# Side-chain variation in a minibinder against a RES domain-containing protein

The target is a RES domain-containing protein, or one domain of it: MYSTISTRSMPAFTRNSGDASPGTLYRALNPIHAREPMSGRGAELCGGRFNRKGTPALYTSLSIMTALREANQIGSLQPTTIVSYDVNIERIFDGRDDEALRAEGIDAATLADATWRDQMRETGEAKTQTFARRLTTAGYQGLLIKSFAPGATFDDLNLVLWKWSDAAPCRLTLIDDESRLSR

The starting design is a minibinder of 69 residues: SVEIEELVSKSGERYVLIQIYDEDNDPDDDDNVRIDILFIKENGEIQLKLVVRTRREHRAAVAWIKEML

A model of the two together, with the target as the first chain:
Amino acid sequence: MYSTISTRSMPAFTRNSGDASPGTLYRALNPIHAREPMSGRGAELCGGRFNRKGTPALYTSLSIMTALREANQIGSLQPTTIVSYDVNIERIFDGRDDEALRAEGIDAATLADATWRDQMRETGEAKTQTFARRLTTAGYQGLLIKSFAPGATFDDLNLVLWKWSDAAPCRLTLIDDESRLSR
Amino acid sequence: SVEIEELVSKSGERYVLIQIYDEDNDPDDDDNVRIDILFIKENGEIQLKLVVRTRREHRAAVAWIKEML
């Protein structure tokens, strides 16, 4: 019987006093898709580093600047709407914890490996997707991880969500940021 | 209050940066503000739309916009 999962996650996922407040998440979205800010459909259709095809996921950032960096990696300004969420998530795996990673049979270099799309194509499931599936099965709602975008520092954090709703244990609420000039 | 600034990119494209400051913002509280940022092309297309809720975020976002031009 599996009775214990090693966790370093906290119910409030950050105590950082920097640019992100505890419990606030950001996504950079094309303005067209910003009308469906709670949808994990894009990741579900295409697969992502931490979700295989068929599994919905939201890829969020803990600060606006991290989200902008993630969205503009190719060096040109793309049309972008930043959407903001209030989150209360009870079980996060802290992907910054090397000991916790080793306990799950993976390391930071593998998490950062840029070839995950090739792995997915060749074997059906990338190593990072296998890791995410195991975490999801073990009851984690999300993964806290450093951004791999060029120029990111250890303070640039992303939170990948696999489960979210309007209620506990992973409540995600859109912060009603209505533009006064666009309406 | 509303601040409007015209910006020109390195390639000569014209943009408008609109910043809307909530009347309830406390000038002495850097961590509890609302400033709506709308960065648009001359033809009205939205290039960036966001709300910042700290003055640190505000300064970083504006700097990023001007650097990316």

At the site, binder strand 4 pairs through backbone hydrogen bonds with the target strand running from Thr80 to Ile82. Binder helix 1 lies against the target's helical Met65 and Leu68 and its loop residues Asn72 and Leu77, while target Asp177 and Arg180 offer salt bridges. All structures and binding outcomes here are computed predictions rather than measurements. Each variant is made from, and compared with, the best design so far, called the reference.

1. K49Q changes a lysine in binder strand 4 whose backbone hydrogen-bonds to target Thr80 and Ile82. The predicted binding outlook is positive, and the mutation is kept. Gln49 preserves the pairing and adds packing and a hydrogen bond with target Thr81, which may explain the gain. Elsewhere, binder Ile46 meets target Pro31, while binder Phe39 and Val51 lose touch with target Leu77 and Asp177, respectively.

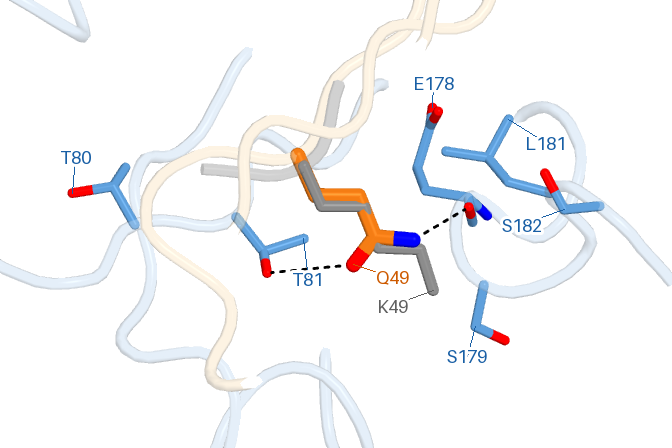
K49Q, with the old side chain gray, the new one orange and target residues, including Thr80 and Thr81, blue. Only one of the repeated predictions is pictured each time, with dashes for its possible hydrogen bonds; only those that persist from model to model count as bonds in the text.

2. A60E replaces an alanine in binder helix 1 that rests on target Met65. Per the model, binding moves upward, and this variant becomes the reference. Glu60 still contacts Met65, though binder Gln49 loses its hydrogen bond to target Thr81. The longer side chain may cover the methionine better, but no new partner accounts for the gain.

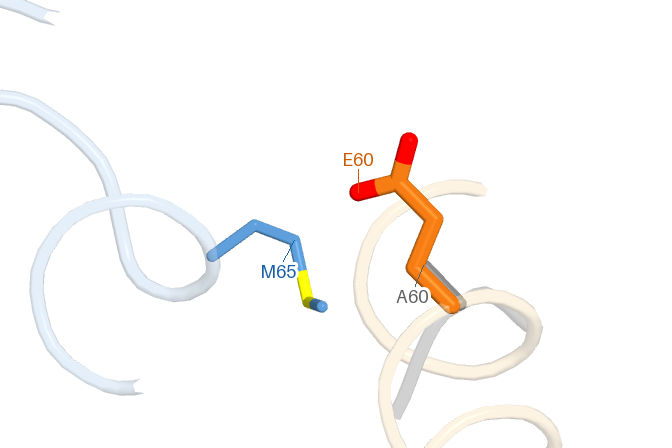
A60E beside target Met65.

3. W64I alters the tryptophan in binder helix 1 that lies against target Met65, Leu68, Asn72 and Leu77. Predicted binding is far weaker, so the reference stands. The binder can no longer be placed reliably. A compact, branched isoleucine probably cannot span the surface that an aromatic ring covers.

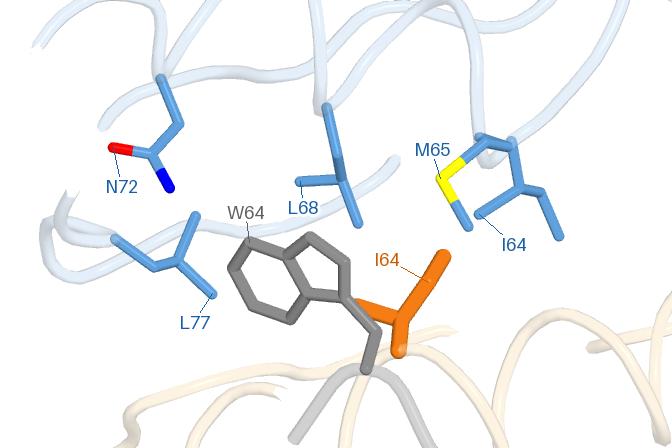
Binder mutation W64I among target Ile64, Met65, Leu68, Asn72 and Leu77.

4. R53F replaces a binder loop arginine that, in the reference, packs against target Ile175. The modelled outlook is negative, and Arg53 stays. Phenylalanine keeps the Ile175 contact, but binder Arg34 comes away from target Asp177. Removing a positive charge near that aspartate is a plausible cost.

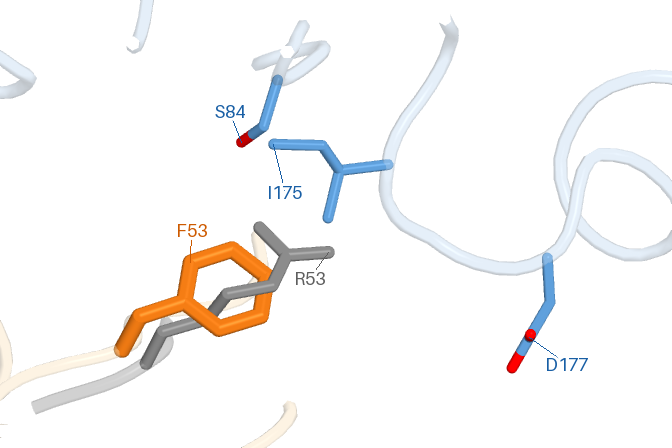
R53F with target Ser84, Ile175 and Asp177.

5. L50M changes a leucine in binder strand 4 that contacts target Ile64 and Ile82. Computed binding falls below the reference, and the mutation is dropped. Met50 keeps Ile82 but trades Ile64 for target Leu68, which binder Leu48 now also reaches. Branched leucine may fit this hydrophobic patch better than flexible methionine.

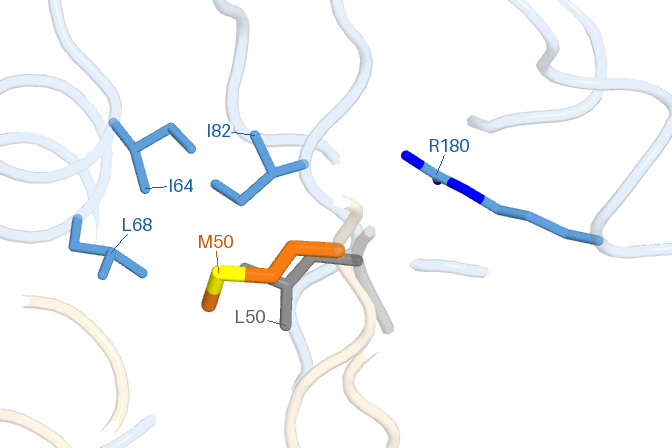
L50M with target Ile64, Leu68, Ile82 and Arg180.

6. Q49M replaces the binder glutamine that packs against target Thr81 and pairs with the backbone on either side. Binding is predicted to be weaker, so Gln49 remains. Methionine makes the same contacts, while binder Arg34 loses target Asp177. An amide may suit the threonine hydroxyl better, although the reference shows no hydrogen bond between them.

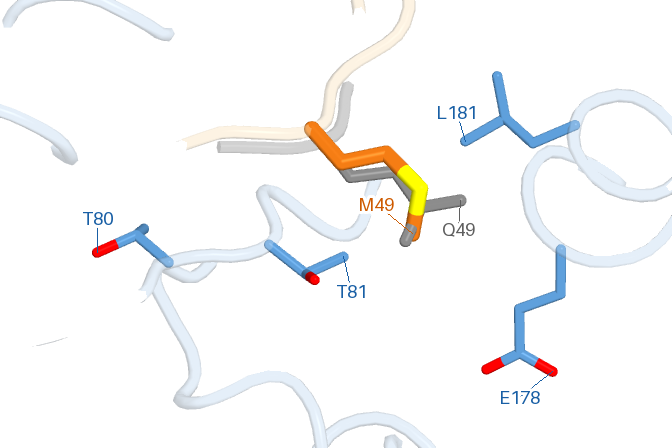
Q49M with target Thr80, Thr81, Glu178 and Leu181.

7. E57K reverses the charge of a glutamate in binder helix 1 that hydrogen-bonds to target Tyr26 and lies against target Ile64. The predicted outlook is strongly negative, and the variant is set aside. No dependable complex emerges. Lysine cannot accept a hydrogen bond from the tyrosine hydroxyl, which may be part of the reason.

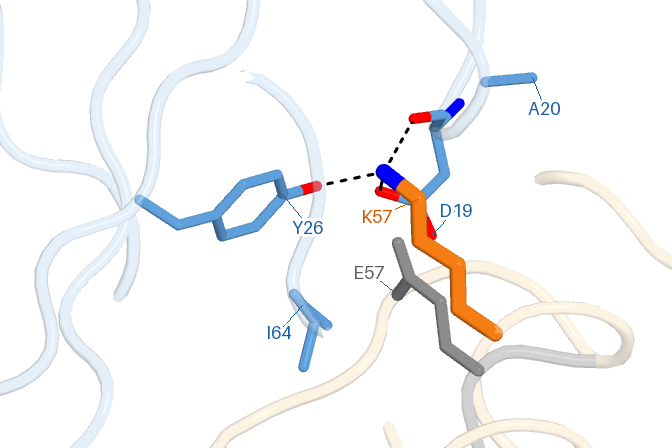
E57K with target Asp19, Ala20, Tyr26 and Ile64.

8. L50K and E57D together alter binder Leu50, which touches target Ile64 and Ile82, and binder Glu57, which touches target Tyr26 and Ile64. Per the model, binding drops sharply, and neither is kept. The binder's position becomes uncertain. Lysine brings charge into a hydrophobic patch and aspartate may be too short to reach Tyr26, but their effects cannot be separated.

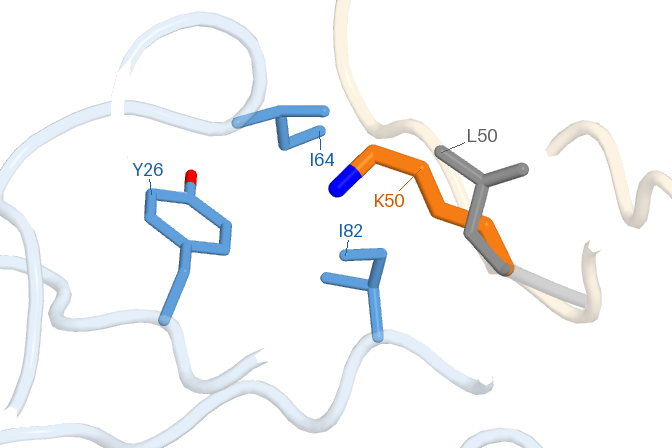
L50K, with the variant laid onto the reference pose, near target Tyr26, Ile64 and Ile82.

9. L48A shortens a leucine in binder strand 4 that sits against target Thr80. Expected binding is much weaker, and Leu48 is retained. The prediction settles on no trustworthy arrangement of the chains, which suggests that the strand pairing needs hydrophobic bulk beside it.

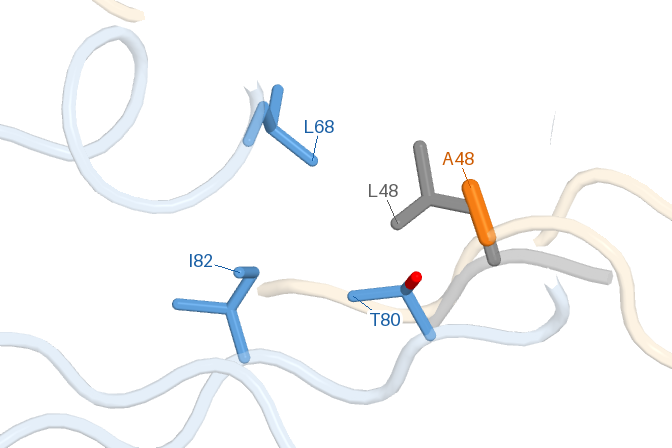
L48A with target Leu68, Thr80 and Ile82.

10. W64Y exchanges the binder tryptophan that covers target Met65, Leu68, Asn72 and Leu77. The computed outlook is positive, and the mutation joins the reference. Tyr64 packs against Met65 and Leu68 and hydrogen-bonds to Asn72. Unlike isoleucine, it keeps an aromatic face, and its hydroxyl probably suits the polar edge of the patch.

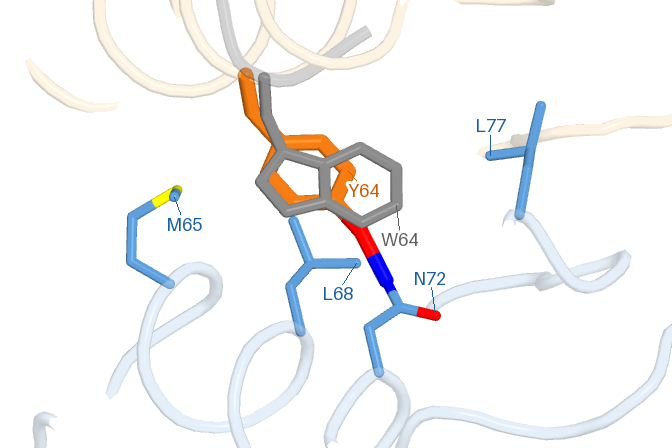
W64Y with target Met65, Leu68, Asn72 and Leu77.

11. R34Y and R53W replace two binder loop arginines. Arg34 packs and forms a salt bridge with target Asp177, close to the like charge of target Arg180, while Arg53 only grazes target Ser84, Ile175 and Asp177. Modelled binding moves steeply downward, so both arginines stay. Tyr34 still touches Asp177, Trp53 lies against target Arg8, Ser84 and Ile175, and binder Val51 reaches Arg180. The added packing apparently cannot replace the salt bridge, though neither mutation can be blamed alone.

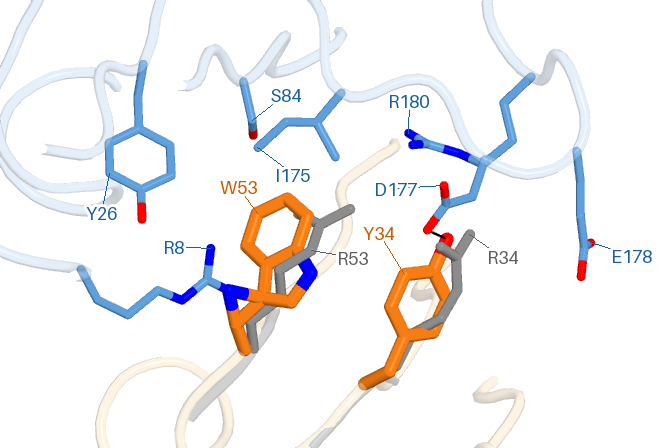
R34Y and R53W with target residues including Arg8, Ser84, Ile175, Asp177 and Arg180.

12. V52L enlarges a valine in binder strand 4 that brushes target Ile64. Predicted binding is far weaker, and the reference is unchanged. Leucine makes the same marginal contact, so the contacts do not explain the loss. Valine's preference for strands, or its fit within the binder, may matter.

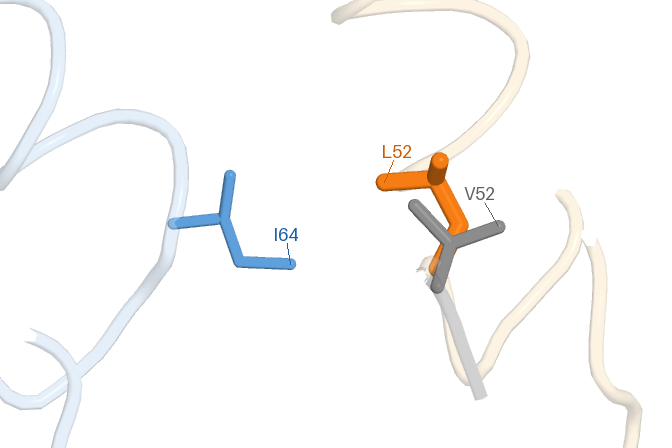
V52L beside target Ile64.

13. V16T changes a valine in binder strand 2 that has no lasting contact with the target. The predicted outlook is positive, and the mutation is carried forward. Thr16 also lacks a target partner, and binder Arg34 loses its packing against target Asp177. Neither observation explains the improvement.

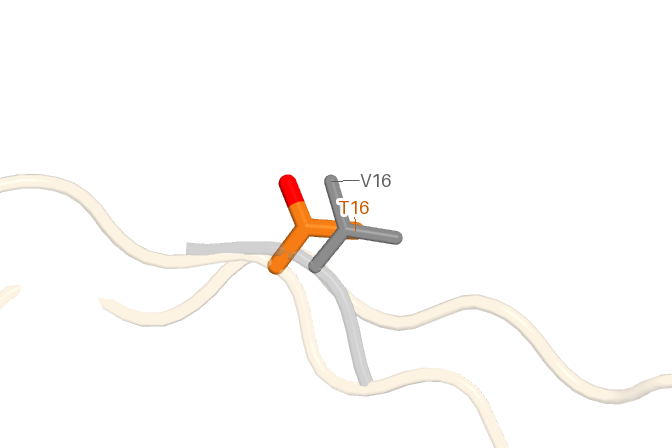
V16T, with no target residue near enough to draw.

14. E45K reverses the charge of a binder loop glutamate with no consistent target partner. Per the model, binding moves downward, and Glu45 stays. Lysine finds no partner either, although binder Arg53 now packs against target Ile175. The contacts leave the decline unexplained, and a longer-range electrostatic effect is only a possibility.

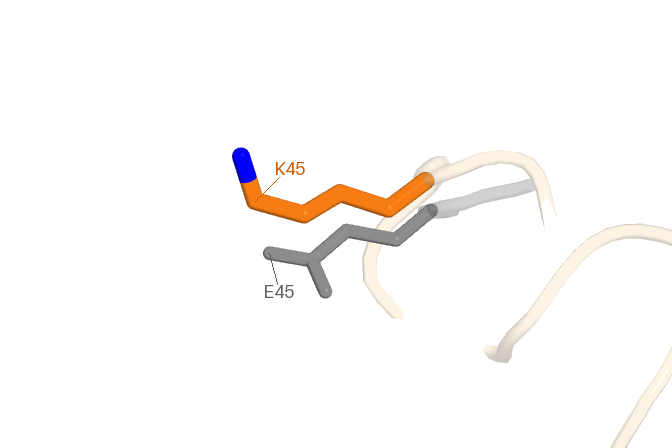
E45K, with no target residue within drawing distance.

15. F39L and A61V alter Phe39 in binder strand 3, which makes no persistent target contact, and Ala61 in binder helix 1, which skims target Met65. Computed binding is stronger, and both are kept. Leu39 lightly touches target Leu77, as Val61 does target Ile64, Met65 and Leu68. Binder Met68 gains target Ser76, while binder Leu50 and Glu57 lose their packing against target Ile64. The hydrophobic face may fit better overall, but neither mutation can be credited separately.

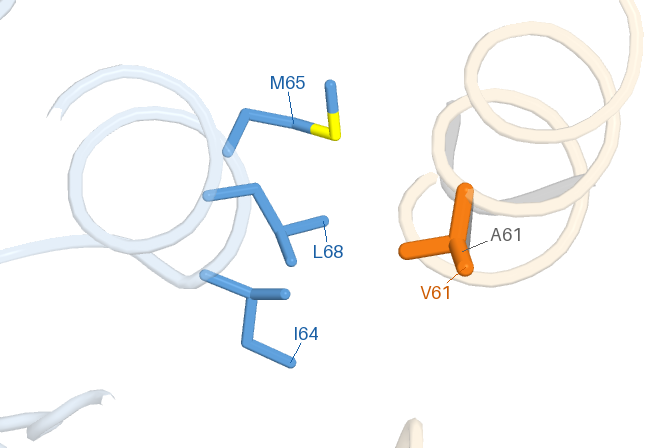
A61V with target Ile64, Met65 and Leu68.

16. E60Q removes the charge from the binder glutamate resting on target Met65. The predicted outlook is neutral, and the reference keeps Glu60. Glutamine makes the same contact, suggesting that length matters more than charge here.

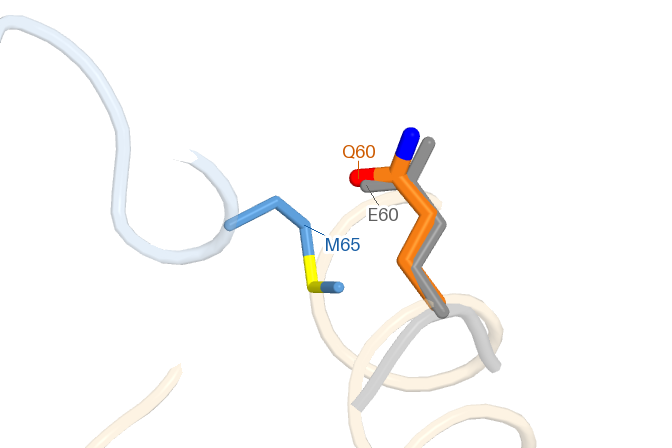
E60Q beside target Met65.

The best design is variant 15, which carries V16T, F39L, K49Q, A60E, A61V and W64Y. Its interface is modelled with confidence, and it is predicted to bind far better than the start.

Its sequence is: SVEIEELVSKSGERYTLIQIYDEDNDPDDDDNVRIDILLIKENGEIQLQLVVRTRREHREVVAYIKEML

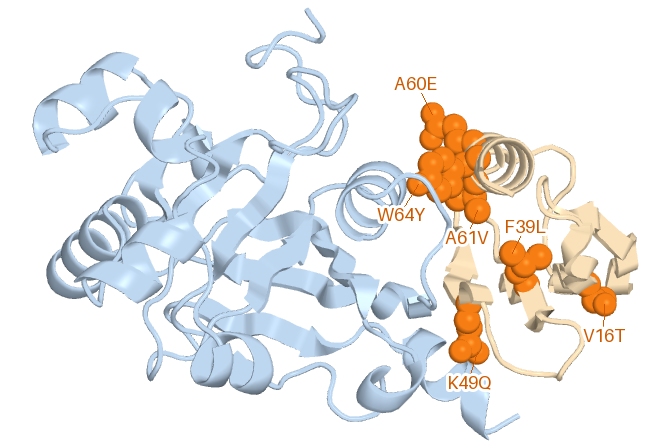
The whole final complex, with the target pale blue, the binder pale orange and side chains that differ from the start as orange spheres.

Against this target, the predictions favor a binder strand that pairs with target Thr80 and Ile82 through the backbone of binder Gln47 and Gln49. Along that strand they favor glutamine at 49 beside target Thr81, leucines at 48 and 50 against target Thr80 and Ile82, and valine at 52. On the binder helix, they favor an aromatic residue at 64, preferably tyrosine, to cover target Met65, Leu68 and Leu77 and hydrogen-bond to target Asn72. Glutamate is preferred at 57, and glutamate or glutamine at 60. Binder Arg34 and Arg53 suit the region around target Asp177. Binder Leu39 and Val61 are favored as a pair, and Thr16 for no evident interfacial reason.

The predictions disfavor shrinking binder Leu48, enlarging Val52, removing the ring at 64, placing methionine at 49 or 50, reversing the charge at 45 or 57, and combining Lys50 with Asp57. They also disfavor trading the binder's loop arginines at 34 and 53 for aromatic residues, even when that adds packing.